Biochemist: Much of this site turns on one target residue, a phenylalanine that four binder side chains crowd around. The target is the Mrr-like N-terminal domain-containing restriction system protein from Rhodobacterales, and the binder is a three-helix minibinder of 71 residues.
Target: MFEDDFPLLSTPSLVALIMHKAEAGPITLETCEAALADLFRQANEEPGLPPETLRQRLAEHLSDLEIAGILKPEADGKWRLTERGVAALRQHPDGLDQSDLMQYPEYAAHIRATAHHASGMDPRETSYDQGYKARRDGQPLTANPYAFDSVDHQSWENGWMEAADEEPKG
Starting binder: SKEEELFNYFFKEAVVITAKTLAKNGKEFTPEQEKALRRLFEKHLGGLDDEIEAYKVSKKIEKGFIEAALQ

Backbone model:
Amino acid sequence: MFEDDFPLLSTPSLVALIMHKAEAGPITLETCEAALADLFRQANEEPGLPPETLRQRLAEHLSDLEIAGILKPEADGKWRLTERGVAALRQHPDGLDQSDLMQYPEYAAHIRATAHHASGMDPRETSYDQGYKARRDGQPLTANPYAFDSVDHQSWENGWMEAADEEPKG
Amino acid sequence: SKEEELFNYFFKEAVVITAKTLAKNGKEFTPEQEKALRRLFEKHLGGLDDEIEAYKVSKKIEKGFIEAALQ
């Protein structure tokens, strides 16, 4: 994972940068870009990625934090740290990764909906129906979007296997 | 390769499920046990490129391993 090659660009590090800036006052994508540039300057390091790539990464994390309810957008396009965000920063002063963000229901629902869309599935379908449709659509068993230890993971597998059992022998 | 993809996928799944099941029963999942589980996967899934067979074999190994570890 190329994030492991650049520790300052890891998900927890970028999220921590954003949240700490937001604690000091409302932020923009541009203030986060400046803060990241300052961080690399202070560390006497080069980012190893183009500025437009760094900007896109920050924008994606801002969106994730907004979805998780950690940031709240203001009318002028700035973000403010919410009460949830303050609590999250206290518990995770070095940042949060995606697995940490999954504890927030709004973020988990977003990830689940995105996975259903990527698999060609309507979010209103059961996990069983999603697996069944995935197999019918030619998707592999390993396309299962649910966490390995979840009930939905097994339901998805069951639907996929049912569709496979119903197929004519080729 | 397809067989490597299936191996890695199902081995990772088995590790997660085994670790959580043992923890729920007050048992530790040790590095020695993980190595033993990997060896079983290497023995029985090595070279399988069929998704359905790899799934069935992996679930059999996982279930048997957990049962032995819980005694």
What does the starting design do there?

Structural biologist: That residue is the target's Phe148, and binder residues Tyr9, Lys12, Glu13 and Val16, all on helix 1, pack against it. Helix 3 works alongside, with Glu51, Ile52 and Tyr55. Keep in mind that the structures and binding outcomes we discuss are all computed, and none is an experimental finding.

Biochemist: Take helix 3 first. If we swap in the E51Y mutant, does the binder hold onto the target any differently?

Structural biologist: Yes, it is predicted to lose hold badly, so the starting design remains the incumbent. Glu51 packs on the target's Pro140 and Trp160 and hydrogen-bonds to the backbone of Leu141. The model finds no placement it trusts for Tyr51. Tyrosine is bulkier and lacks the carboxylate, which may be why it can't stand in here.

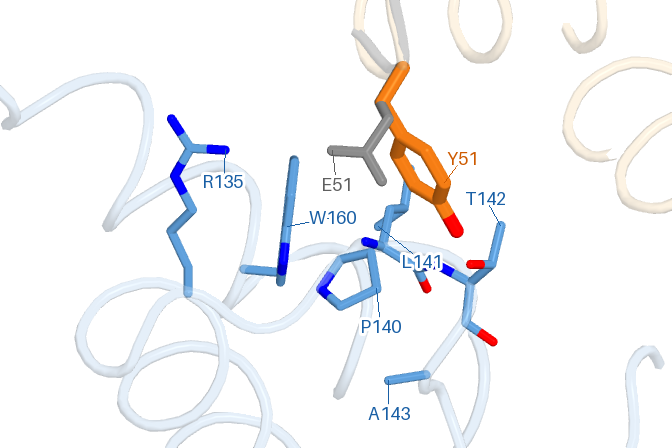
E51Y, with the old side chain in gray, the new one in orange and target residues, including Pro140, Leu141 and Trp160, in blue. Only one of the repeated predictions is pictured each time, with dashes for its possible hydrogen bonds; a bond that most other predictions lack is treated as absent in the text.

Biochemist: Now helix 1. Is E5M/I17E an upgrade?

Structural biologist: No, it is a steep predicted downgrade, and the incumbent stands. Glu5 hydrogen-bonds to the target's Thr142, while Ile17 only grazes Phe148. Neither replacement gets a reliable pose. Methionine can't replace Glu5's hydrogen bond, which may contribute, but the two changes can't be separated.

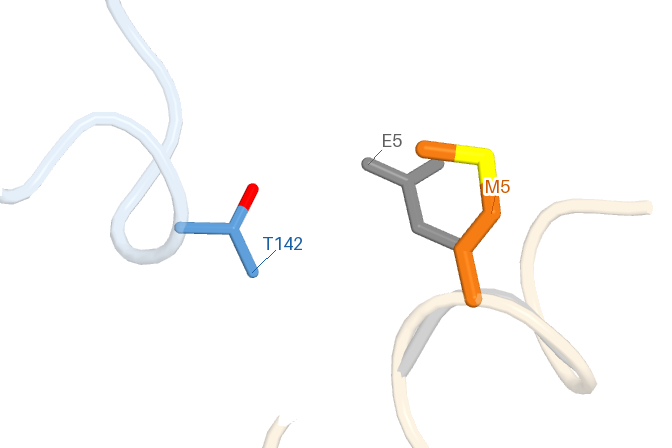
E5M beside the target's Thr142.

Biochemist: True or false: compared with the incumbent, E5R/I17V on helix 1 plus Y55F on helix 3 changes binding very little.

Structural biologist: False; predicted binding deteriorates sharply, and nothing is carried forward. Besides the Glu5 and Ile17 contacts, this mutant alters Tyr55, which packs on the target's Leu141, Glu157 and Met161. The new interface is too uncertain to read. Arginine reverses the charge at position 5, a possible factor, though no single change can be blamed.

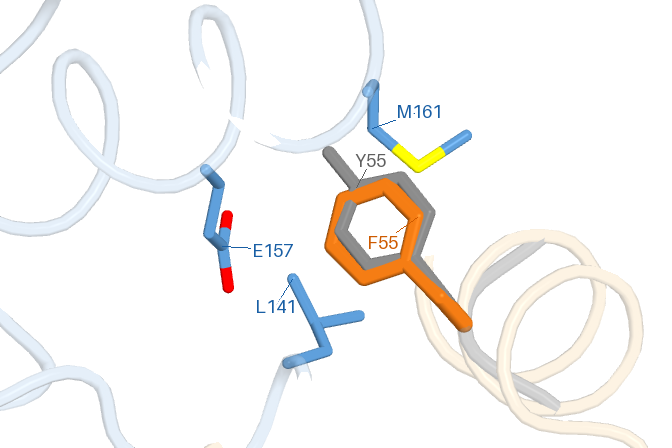
Y55F beside the target's Leu141, Glu157 and Met161.

Biochemist: If we swap in Y9Q/E13F on helix 1 and I52W on helix 3, does the binder hold on any differently?

Structural biologist: Yes, its predicted hold is far weaker, so the incumbent is unchanged. Tyr9 packs on the target's Thr142 and Phe148. Glu13 also packs on Phe148, but its negative charge lies close to that of the target's Glu157. Ile52 packs on Trp160 and Met161. None of the new side chains settles confidently. Glutamine's lack of an aromatic ring at position 9 may matter, but the trio hides each change's share.

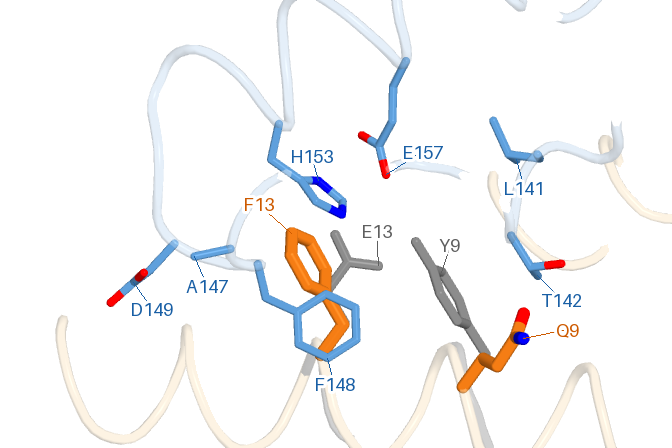
Y9Q and E13F near target residues including Thr142, Phe148 and Glu157.

Biochemist: Is E13Q/I52E an upgrade?

Structural biologist: No, a downgrade by prediction, a clear one, and the incumbent stays. Gln13 removes the negative charge near the target's Glu157, but Glu52 puts a charge where isoleucine had packed on Trp160 and Met161. That second swap may outweigh the first. With no dependable pose, this remains a guess.

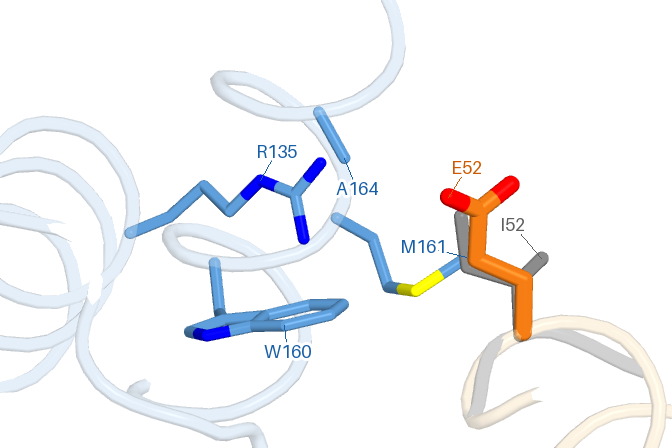
I52E beside target residues including Trp160 and Met161.

Biochemist: True or false: E5M/L6T on helix 1 with K59Q on helix 3 leaves binding about where the incumbent has it.

Structural biologist: False; binding is predicted to be plainly worse, and the incumbent holds. Glu5 has the hydrogen bond to the target's Thr142. Leu6 merely brushes Thr142, and Lys59 merely brushes Glu157. The mutant's contacts can't be resolved with confidence. Losing Glu5's hydrogen bond is again a candidate cause, not an isolated one.

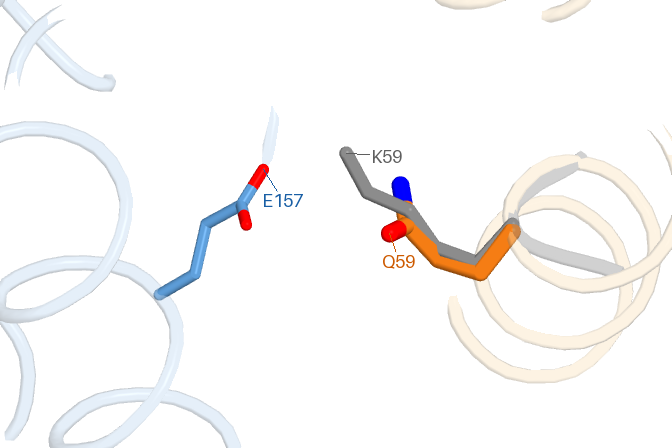
K59Q beside the target's Glu157.

Biochemist: If we swap in E13K by itself, does the binder hold onto the target any differently?

Structural biologist: Yes, it is predicted to hold on better, and E13K becomes the incumbent. Lys13 still packs on the target's Phe148, now also touches and hydrogen-bonds to His153, and forms a salt bridge with Glu157. The likely reason is charge: a positive side chain now faces Glu157 where a negative one did before.

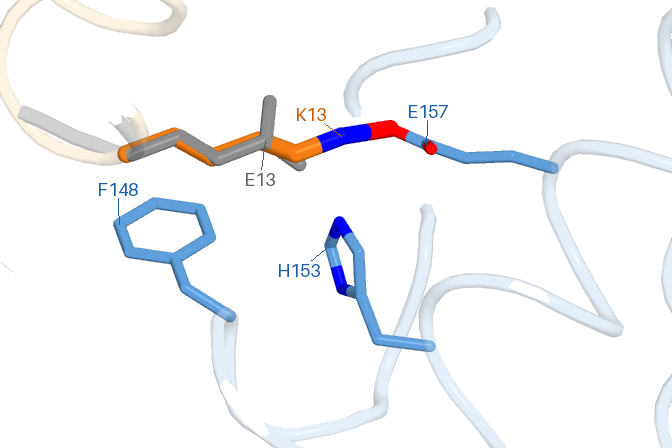
E13K beside the target's Phe148, His153 and Glu157.

Biochemist: Back to position 9, alone this time. Is Y9N an upgrade?

Structural biologist: No, it is predicted to be a severe downgrade, so E13K remains the incumbent. Tyr9's packing on the target's Thr142 and Phe148 has no confident replacement. Asparagine is small and polar, with no ring to lay against Phe148, which probably explains much of the loss.

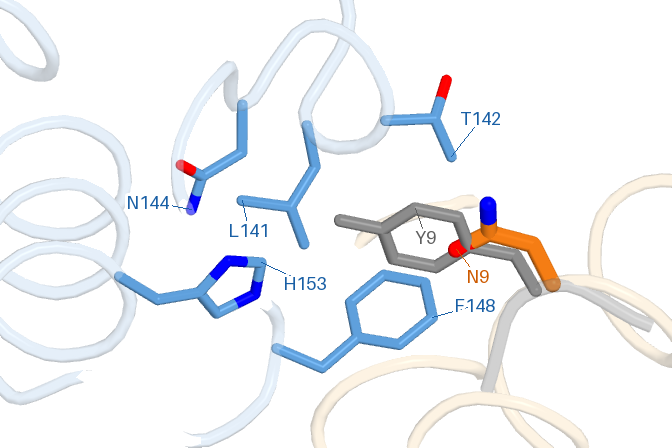
Y9N near target residues including Thr142 and Phe148.

Biochemist: True or false: on helix 3, E51K/Y55H changes binding very little.

Structural biologist: False; predicted binding falls a long way, and the incumbent stays. Glu51 still packs on the target's Pro140 and Trp160 and bonds to the backbone of Leu141, while Tyr55 packs on Leu141 and Glu157. Neither new side chain is placed reliably. Lysine reverses the charge at position 51, which may hurt, but Y55H could be equally responsible.

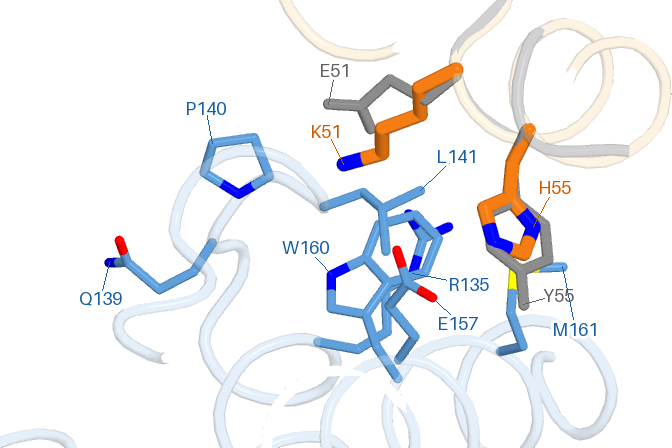
E51K and Y55H near target residues including Pro140, Leu141, Glu157 and Trp160.

Biochemist: If we swap in Y9H on helix 1 with E28N/F29L in the following loop, does the hold change?

Structural biologist: Yes, the binder is predicted to lose hold heavily, and the mutant is dropped. Glu28 and Phe29 make no steady contact with the target, so Tyr9 is the only one of the three with packing to lose. Histidine is aromatic but smaller and more polar, perhaps a poor match for Phe148. The loop changes still can't be cleared.

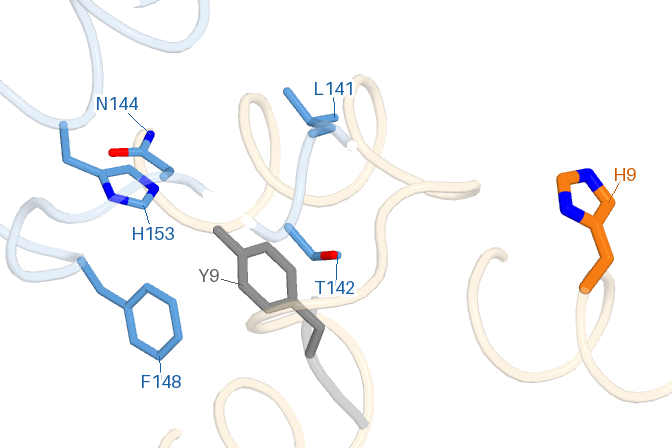
Y9H near target residues including Thr142 and Phe148.

Biochemist: Is Y9P/A19P on helix 1 with E51D on helix 3 an upgrade?

Structural biologist: No, the prediction is a drastic downgrade, and the incumbent survives. Ala19 has no steady target contact, whereas Tyr9 and Glu51 both do. No trustworthy pose emerges. Proline tends to disrupt helices, so two of them in helix 1 may be damaging, but E51D came along too.

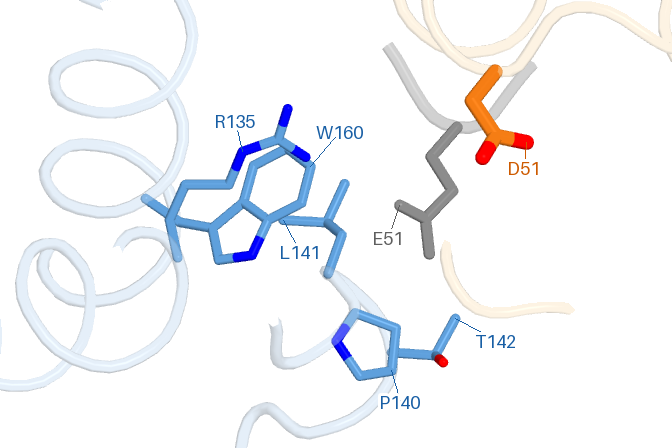
E51D near target residues including Pro140, Leu141 and Trp160.

Biochemist: True or false: K13R, which keeps the positive charge, changes binding very little.

Structural biologist: False; binding is predicted to deteriorate, clearly though not drastically, so Lys13 stays. Arg13 keeps the packing on the target's Phe148 and His153 and the salt bridge with Glu157, but not the hydrogen bond to His153. That loss may explain the result, though the whole pose also shifts.

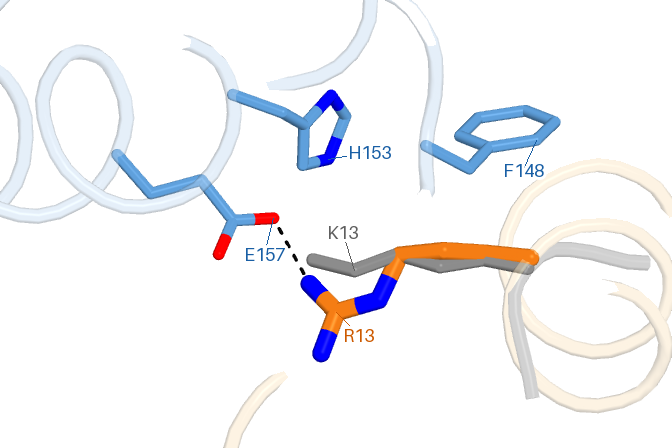
K13R beside the target's Phe148, His153 and Glu157.

Biochemist: If we swap in A19S at helix 1 and F29Q in the loop, does the binder hold on any differently?

Structural biologist: Yes, it is predicted to hold on better, and both changes join the incumbent. The contacts hardly say why. Ser19 gains no steady one, and Gln29 only skims the target's Phe2. The pose shifts, but neither change can be credited separately.

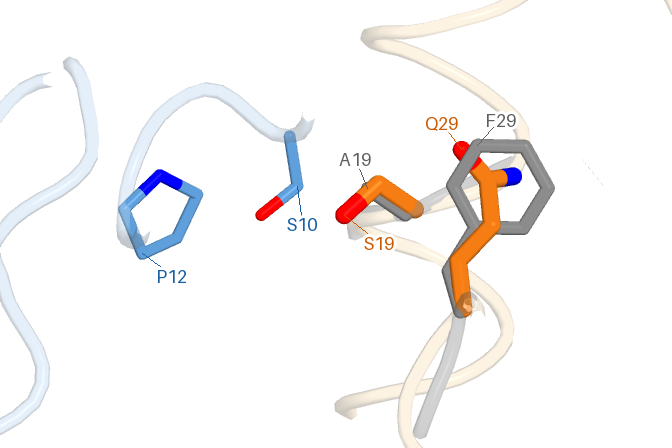
A19S and F29Q near the target's Ser10 and Pro12.

Biochemist: Is K12Q on helix 1, E34K on helix 2 and E51H on helix 3 an upgrade?

Structural biologist: Yes, a large one by prediction, and this mutant becomes the incumbent. Lys12 had packed on the target's Phe148. Gln12 instead packs on Leu9, Phe40 and Pro47, and hydrogen-bonds to Glu45 and the backbone of Glu46. Lys34, where glutamate had no steady contact, packs on Asp5, bonds to the backbone of Asp4 and Phe6, and forms a salt bridge with Glu45. His51 gives up Trp160 but keeps Pro140, and adds packing on Leu141 and Thr142 and a hydrogen bond to Thr142. As the pose shifts, binder residues Asn8, Tyr9 and Val15 gain packing on the target's Glu46, Leu49 and Pro7. Lysine's charge suits this acidic patch, but the three changes share the credit.

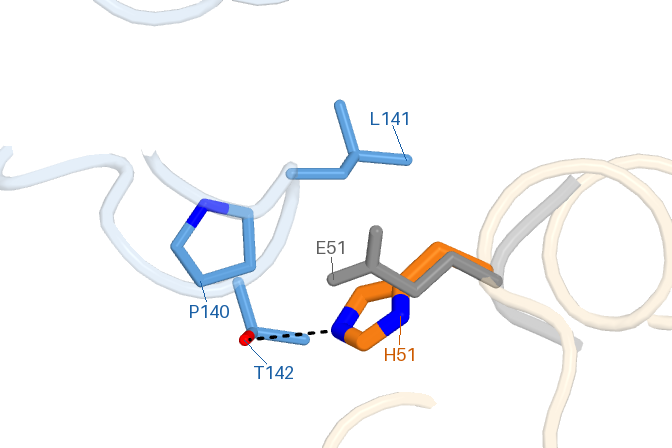
E51H beside the target's Pro140, Leu141 and Thr142.

Biochemist: True or false: K13L/V15L on helix 1 with R38Y on helix 2 changes binding very little.

Structural biologist: False; predicted binding collapses, and the incumbent stays. Lys13 has its hydrogen bond to the target's His153 and salt bridge with Glu157, Val15 packs on Pro7, and Arg38 just reaches Glu45. None of the replacements is placed confidently. Leucine can't form Lys13's salt bridge, a plausible cause, but not an isolated one.

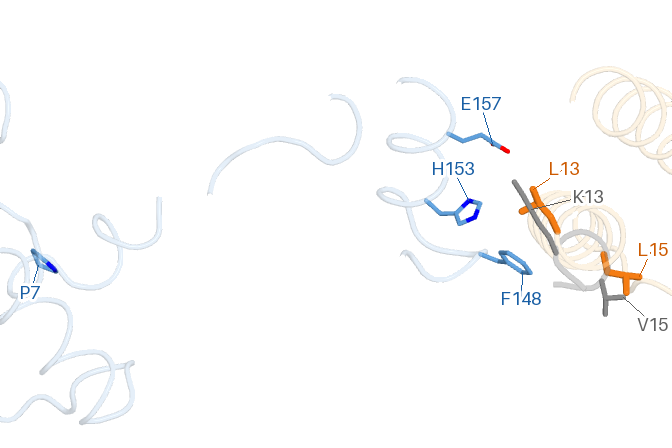
K13L and V15L near the target's Pro7, Phe148, His153 and Glu157.

Biochemist: So which design stands at the end?

Structural biologist: The one carrying K12Q, E13K, A19S, F29Q, E34K and E51H, predicted to bind far better than the start, through an interface the model places confidently.
Final binder: SKEEELFNYFFQKAVVITSKTLAKNGKEQTPEQKKALRRLFEKHLGGLDDHIEAYKVSKKIEKGFIEAALQ

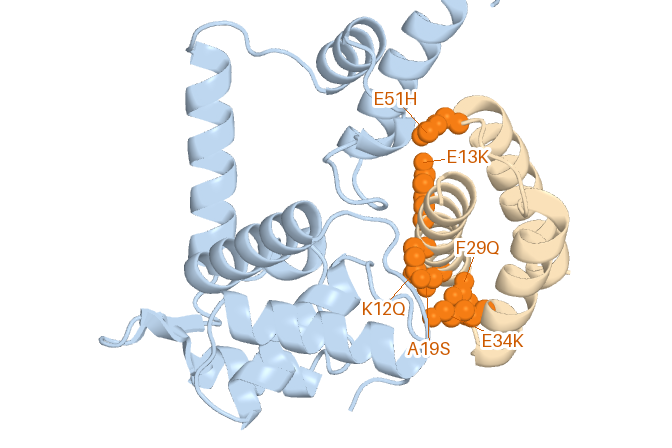
The whole final complex, target in pale blue and binder in pale orange, with the side chains that differ from the start as orange spheres.

Biochemist: What, then, does this target want from a binder?

Structural biologist: The predictions favor a large aromatic at position 9, where tyrosine packs against the target's Phe148. Asparagine alone is costly there, and glutamine, histidine and proline all appear in losing mutants. Position 13 favors lysine, facing Glu157 and His153. Glutamate and arginine both do less well, and glutamine, phenylalanine and leucine lose in combinations.

Polar Gln12, positive Lys34 and His51 suit the later pose, especially near the target's acidic Asp5 and Glu45, but they were only tried together. Position 51 depends on context: glutamate serves the earlier pose, and tyrosine alone fails in it. Keeping Ile52 on Trp160, and Tyr55 on Leu141 and Glu157, looks prudent, though their replacements were never tried alone. The same doubt covers Glu5, whose contact with Thr142 is absent from the final interface.

What to avoid is a negative charge facing Glu157, a small polar residue in place of Tyr9 and, more tentatively, proline within helix 1.